The target is the small ribosomal subunit protein bS6 from Planctomycetota. Its binding site is a sheet face that mixes hydrophobic and charged side chains, bordered by loops and a helix.

Target sequence: MTVYEGMFILDSTKYSRDPDTVTGQLNDLVTEHGGTVLVSQLWDERKLAYPINGQRKGSYWLIYFSIDGTKLAALERQCELNENVLRRLILKIDPRLAEPLVQHAQAGNSSPKPAQTTVEK

The binder is a nanobody (VHH), which starts as: EVQLLESGGGLVQPGGSLRLSCAASGFTLDNYAISWVRQAPGKGPEWVSGILDGLGAIYYARSVEGRFTISRDNSKNTLYLQMNSLRAEDTAVYYCAKSGSIRVFFDLRYFDHRGQGTLVTVSS

Predicted structure:
Amino acid sequence: MTVYEGMFILDSTKYSRDPDTVTGQLNDLVTEHGGTVLVSQLWDERKLAYPINGQRKGSYWLIYFSIDGTKLAALERQCELNENVLRRLILKIDPRLAEPLVQHAQAGNSSPKPAQTTVEK
Amino acid sequence: EVQLLESGGGLVQPGGSLRLSCAASGFTLDNYAISWVRQAPGKGPEWVSGILDGLGAIYYARSVEGRFTISRDNSKNTLYLQMNSLRAEDTAVYYCAKSGSIRVFFDLRYFDHRGQGTLVTVSS
């Protein structure tokens, strides 16, 4: 069992219409592959730096989870099939950082987020 | 072996410009959160800018927003920082750094690698 950090860009229209169903599907993918969800929360909603599948805005959903690493490829394949997920990035967390990072997210603490891209309007 | 090598520092007058480069080896930039961090003489390190290319996101510290531009060239596995409208308080050693987390990519506690840095001096 290894701890992973997943950042998922969700279709903001579909997410806004039914947020519990959209995010529940992600949590279910983890548990269906034998994993445990440690944190699942909205990280940010923002304009994308560049369009993804024609979408210019995304809802960024964070999941910390533990799973057998041999199951990760199957999990990623199911994310690819989910039309609510525009993009994903899953990072294996260094074991020395796993507990601090998860505890930090669970506590709701954060350093102030930096300023986003400076784009003209 | 993960390595980050910064270059492009130098002496520049206030209002001037410099372009910093960070050549990465041992990993590809597009799979990680990569940042520029600076450390002024006698001060602690300060996060400057970061790119989360796999997620299409770019961030800047408030102190440099509108003046600095982060970018990368995938074919050269190289990160850049274009610094315009430089001020005396921008004087620092600039490092590129690989983050161990996407969520808190800007938090220096979770960086796992950085380079040796390149000196930028802004002075009349």

Every structure and every effect on binding described here is computed, not measured. Numbering runs sequentially along each chain and follows no antibody scheme. Each round makes its replacements on the incumbent, meaning the best design so far, and is judged against it.

In round 1, with Y59D and I102K in place, the nanobody is predicted to bind far worse. Beforehand, Tyr59 in CDR2 rests against target Pro114 and Gln116, while Ile102 in CDR3 sits among target Met7, Leu89 and Leu91. The variant cannot be placed reliably on the target. A lysine in that hydrophobic patch is a likely cost, but the lost tyrosine could matter too.

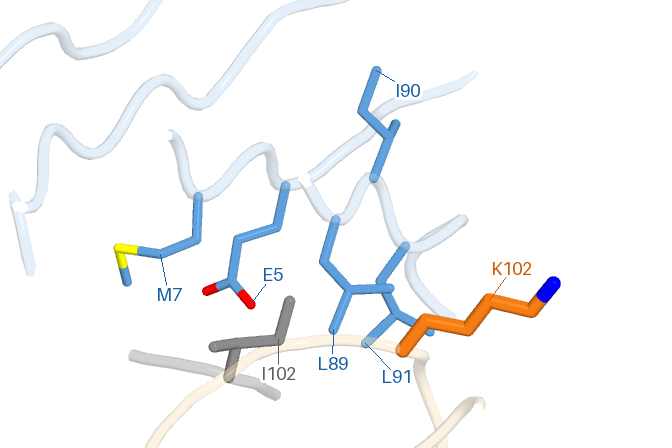
I102K laid onto the earlier pose, with the old side chain gray, the new one orange, and target residues including Met7, Leu89 and Leu91 blue. In every panel, a dashed line is a polar contact in that particular model; the discussion ignores those that don't recur across predictions.

Round 2 tries V104T, and the computed call is that binding stays about flat. Val104 in CDR3 only grazes Leu101 and His104 on the target helix, and the similarly sized threonine grazes just Leu101. A backbone hydrogen bond between binder Tyr60 and target Ala115 disappears at no evident cost. The starting design stays.

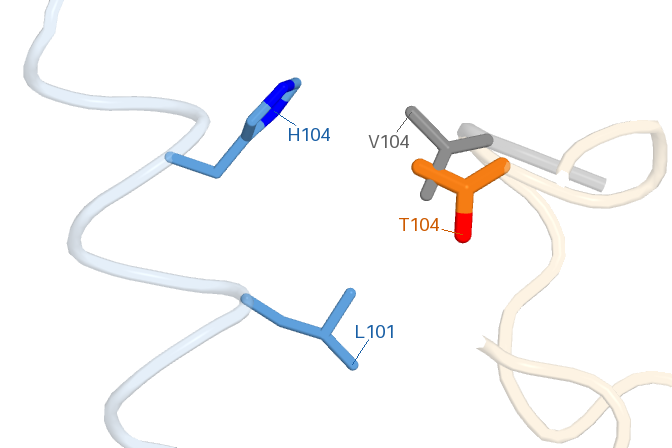
V104T beside target Leu101 and His104.

In round 3, the predicted effect of V104R on binding is favorable. Where valine hardly reaches the target, arginine lies against target Leu101 and hydrogen-bonds to Ser111. Its length probably helps, supplying a hydrocarbon stem for packing and a polar tip beyond it. Elsewhere, binder Leu55 gains contact with target Arg87, and binder Tyr110 with target Leu97. V104R is carried forward.

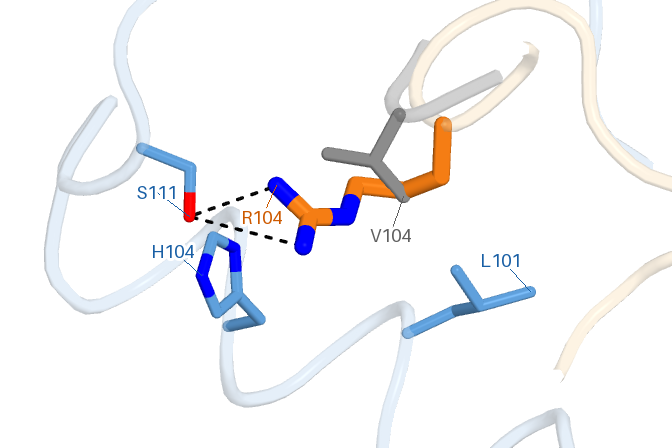
V104R with target Leu101, His104 and Ser111.

Round 4 pairs L52I with I102L, which together appear to improve modelled binding. In CDR2, Leu52 leans on target Trp43, whereas Ile52 only brushes target Leu89. In CDR3, Leu102 keeps the isoleucine's backbone hydrogen bond to target Glu5 and its place among Met7, Leu89 and Leu91. Different branching may give a better fit, but the contacts show no clear cause, and neither replacement can be credited alone. Both join the incumbent.

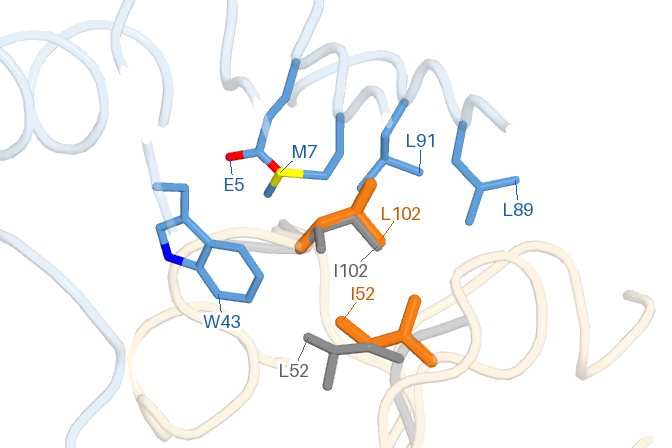
I102L and L52I with target Glu5, Met7, Trp43, Leu89 and Leu91.

For round 5, Y59R with S101D, the predicted change in binding is a large decrease. In the current incumbent, Tyr59 lies against target Trp43 and Arg46 and hydrogen-bonds to Asp44 and Arg46. Ser101 in CDR3 hydrogen-bonds to target Glu5 and touches target Leu101. No trustworthy pose emerges for the variant. Charge repulsion is a reasonable guess at either position, since arginine would land near target Arg46 and aspartate near target Glu5.

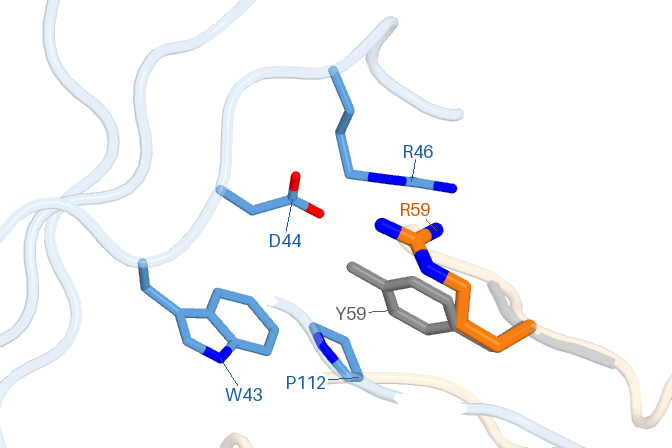
Y59R laid onto the earlier pose, with target Trp43, Asp44, Arg46 and Pro112.

Round 6 is L55Q, and as I read the prediction, it is a large loss for binding. Leu55 in CDR2 nestles against target Met7, Ile9, Arg88 and Leu89, with its backbone hydrogen-bonded to target Tyr60. With glutamine there, the binder finds no dependable placement. This replacement comes alone, so it is good evidence that this largely greasy patch prefers a hydrocarbon side chain to a polar amide.

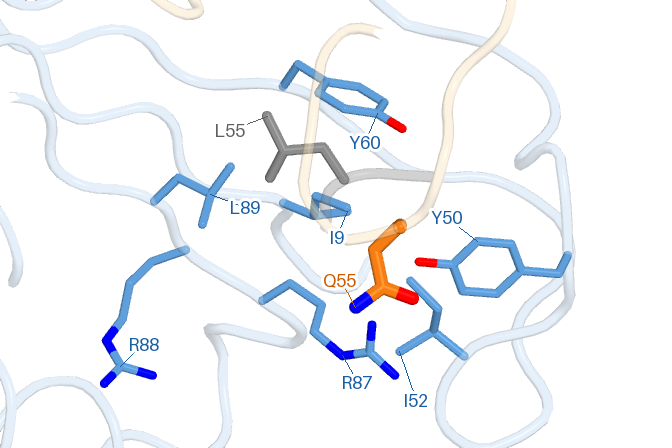
L55Q laid onto the earlier pose, with target Ile9, Tyr60, Arg88 and Leu89 among the residues drawn.

In round 7, with D30L and F106W in place, the nanobody is expected to bind about the same. Position 30 in CDR1 only skims target Leu89, as either aspartate or leucine. Phe106 in CDR3 touches target Lys113, and tryptophan extends that to Pro114, while binder Tyr59 loses its packing against target Trp43. These shifts may cancel or may simply matter little. Neither replacement is kept.

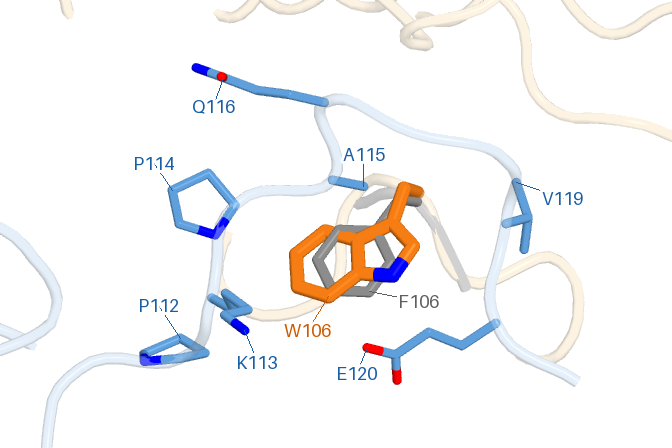
F106W with nearby target residues, including Pro112, Lys113 and Pro114.

Round 8 tries R103I, and the computed call is that binding goes down. Arg103 in CDR3 hydrogen-bonds to target Tyr64, His104 and the backbone of Leu101, while its own backbone bonds to target Glu5 and Trp43. Isoleucine still lies against target Trp43, Leu62 and Tyr64 and reaches Met7, but of those hydrogen bonds only the link to Glu5 survives. Binder Leu102 also loses touch with target Met7. Hydrophobic contact apparently does not repay what is lost.

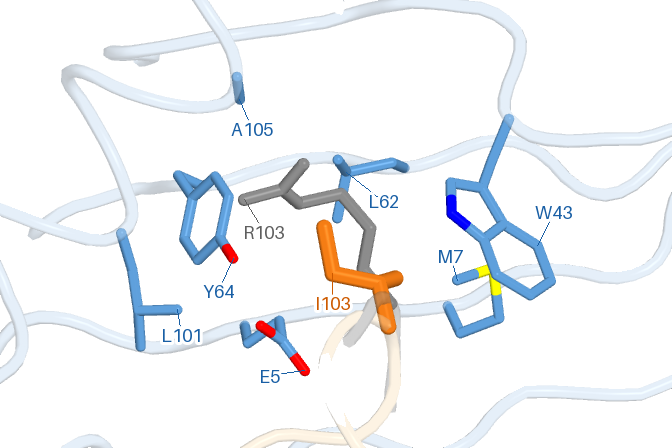
R103I among target Glu5, Met7, Trp43, Leu62 and Tyr64.

In round 9, Y32Q appears to impair modelled binding. Tyr32 in CDR1 rests on target Leu91, which glutamine scarcely reaches. Binder Tyr59 also trades contact with target Trp43 for Pro114. A broad aromatic ring presumably covers the leucine better than a flexible polar side chain can, and the tyrosine stays.

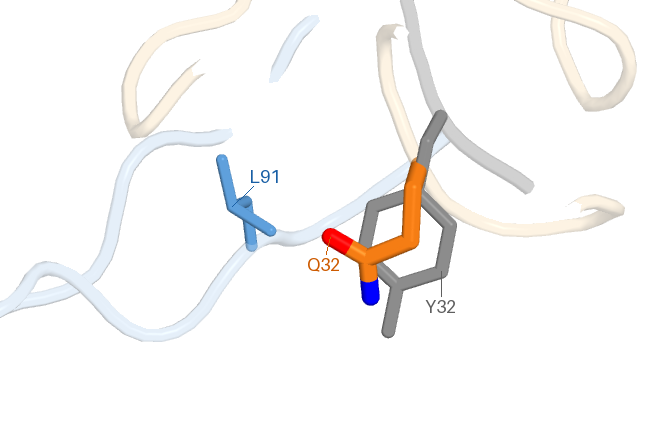
Y32Q beside target Leu91.

In round 10, the predicted effect of S99T is detrimental. Neither serine nor threonine at this CDR3 position holds a lasting contact with the target, so direct contacts do not explain the result. Binder Tyr59 picks up target Pro114, and binder Tyr60 bonds to the backbone of target Ala115. The extra methyl group may alter how CDR3 sits, though that is conjecture.

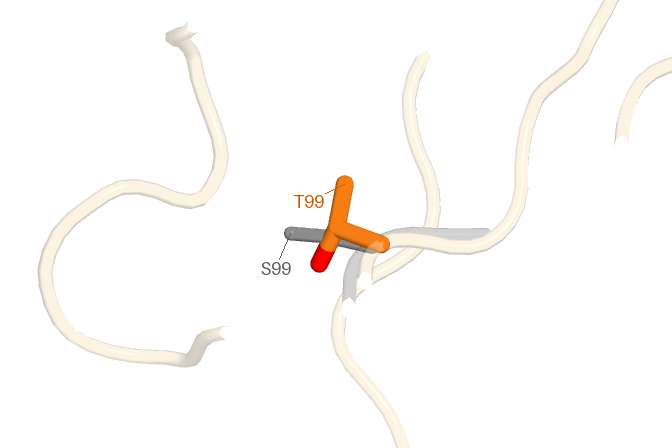
S99T, with no target residue close enough to draw.

For round 11, L55E with I58Q, the computed change in binding is a steep decrease. Glu55 abandons the leucine's patch around target Met7, Ile9 and Leu89. It instead forms a salt bridge with target Arg87, touches target Ile52 and makes backbone hydrogen bonds with target Ala49 and Tyr50. Also in CDR2, Gln58 loses the isoleucine's backbone bond to target Arg46 and makes only glancing contacts. The new polar links seem a poor exchange, which agrees with round 6, although either replacement could contribute.

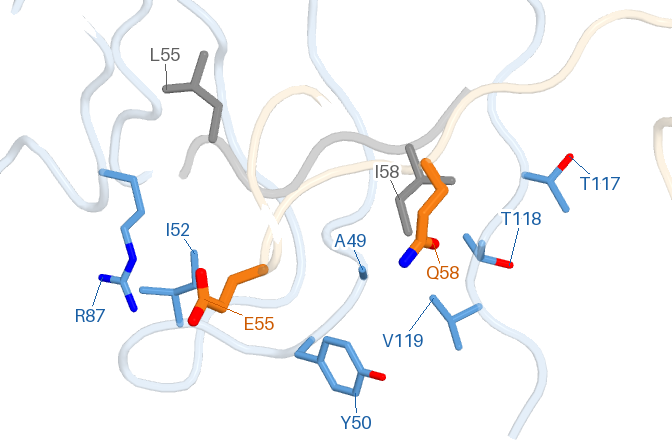
L55E and I58Q, with the old binder laid onto the new pose, near target Ala49, Tyr50, Ile52 and Arg87.

Round 12 combines S99N and F105Y, and I read the prediction as a large loss. Position 99 again has no steady partner on the target. Phe105 in CDR3 lies against target Trp43, and tyrosine keeps that contact and adds Pro114. However, target Trp43 loses both its packing with binder Tyr59 and its hydrogen bond to the backbone of binder Arg103. Disturbance around that tryptophan may be the cost, and it could stem from either replacement.

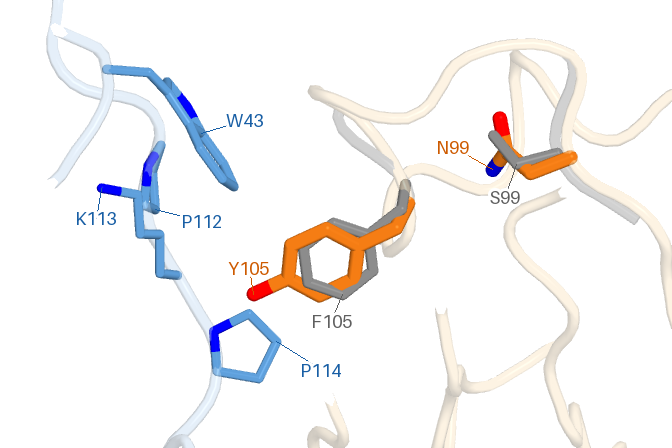
F105Y and S99N with target Trp43, Pro112, Lys113 and Pro114.

In round 13, with R103S in place, the nanobody is predicted to bind better. Serine gives up the arginine's reach to target Leu101, His104 and Ala105. It keeps the backbone bonds to target Glu5 and Trp43, the hydrogen bond to Tyr64 and the packing against Trp43 and Leu62, and its hydroxyl adds a bond to Glu5. Set beside the isoleucine of round 8, this suggests that satisfying nearby polar groups matters more here than bulk. R103S joins the incumbent.

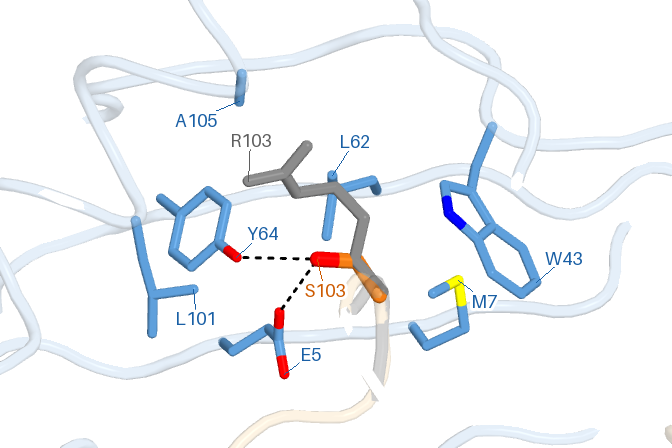
R103S among target Glu5, Trp43, Leu62 and Tyr64.

Round 14 tries F105W, and the computed call is that binding falls sharply. Phe105 now touches target Trp43 and Pro112, whereas tryptophan retains only Trp43. The losses extend to CDR2, where Leu55 parts from target Arg87, Ala57 from target Tyr60, and Tyr59 from its hydrogen bond with target Asp44. The larger ring plausibly shifts the way the whole binder sits.

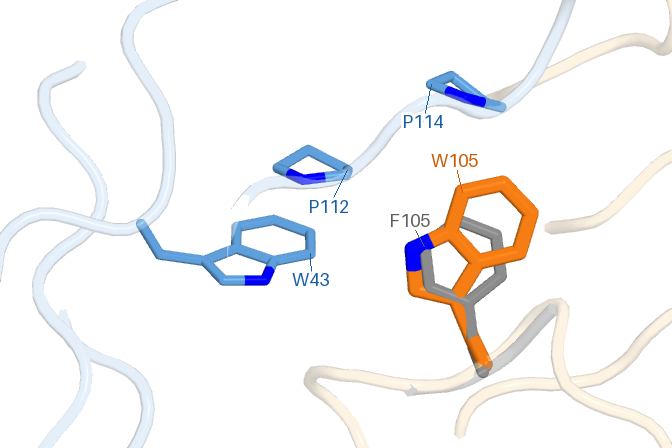
F105W with target Trp43, Pro112 and Pro114.

In round 15, the predicted effect of G56F with S103L is strongly detrimental. Gly56 in CDR2 makes backbone hydrogen bonds to target Ala49 and Tyr50, while phenylalanine merely leans on Tyr50. Nearby, binder Asp53 loses its bond to target Tyr50, and binder Leu55 leaves target Arg87 and Arg88. Binder Leu103 packs more widely than serine but drops the hydroxyl's bonds and the backbone bond to target Trp43. Both replacements seem to trade hydrogen bonding for bulk, and their costs cannot be separated.

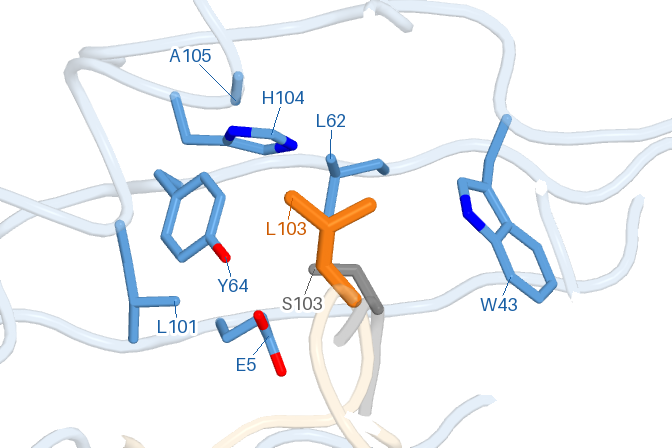
S103L with target Glu5, Trp43, Leu62, Tyr64 and Ala105.

Round 16 pairs Y59R with S103V, which together appear to impair modelled binding severely. Arg59 bonds to the backbone of target Pro112, but it forfeits the tyrosine's packing and its bond to target Asp44, and it puts a positive charge close to target Arg46. Val103 touches target Met7, Trp43 and Leu62, yet of the serine's hydrogen bonds it retains only the backbone link to Glu5. Repulsion and lost hydrogen bonds may both contribute.

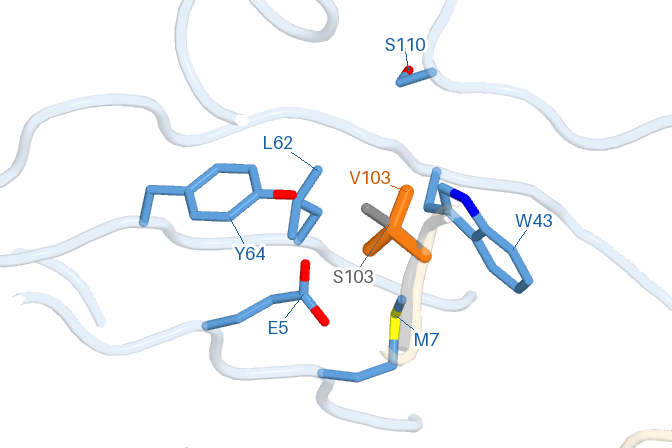
S103V with target Glu5, Met7, Trp43, Leu62 and Tyr64.

The best design overall is the incumbent from round 13. It carries L52I, I102L, R103S and V104R, and is predicted to bind far better than the start, with a confidently modelled interface.

Its sequence is: EVQLLESGGGLVQPGGSLRLSCAASGFTLDNYAISWVRQAPGKGPEWVSGIIDGLGAIYYARSVEGRFTISRDNSKNTLYLQMNSLRAEDTAVYYCAKSGSLSRFFDLRYFDHRGQGTLVTVSS

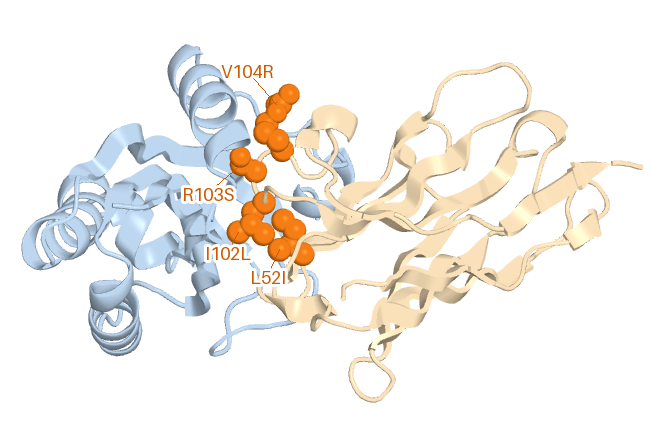
The whole final complex, with the target pale blue, the binder pale orange and the side chains that differ from the start as orange spheres.

Against this target, the predictions favor an interface carried by CDR2 and CDR3, with hydrophobic side chains covering the greasy part of the sheet. Binder Leu55 and Leu102 share the patch formed by target Met7, Ile9, Leu89 and Leu91, helped by the ring of Tyr32 from CDR1. The support for binder Leu102 over isoleucine comes only jointly with L52I.

Beside that patch, they favor small hydroxyl side chains, with binder Ser101 and Ser103 bonding to target Glu5, and Ser103 also to target Tyr64. Binder position 104 does best with a long arginine lying on target Leu101, although its bond to Ser111 is absent from the final model. Target Trp43 is best served by binder Tyr59 and Phe105, while the CDR2 backbone around Gly56 holds target Ala49 and Tyr50.

Single replacements argue against a polar amide at binder position 32 or 55, isoleucine at 103, a larger ring at 105, and even a modest enlargement of Ser99. With less certainty, since they come in pairs, the predictions also disfavor charges at 55, 59, 101 or 102, other aliphatic side chains at 103, and bulk at 56. Extra contacts with the target's tail from Pro114 onward turn up repeatedly in variants predicted to bind no better, so they look like a poor trade for contacts on the sheet.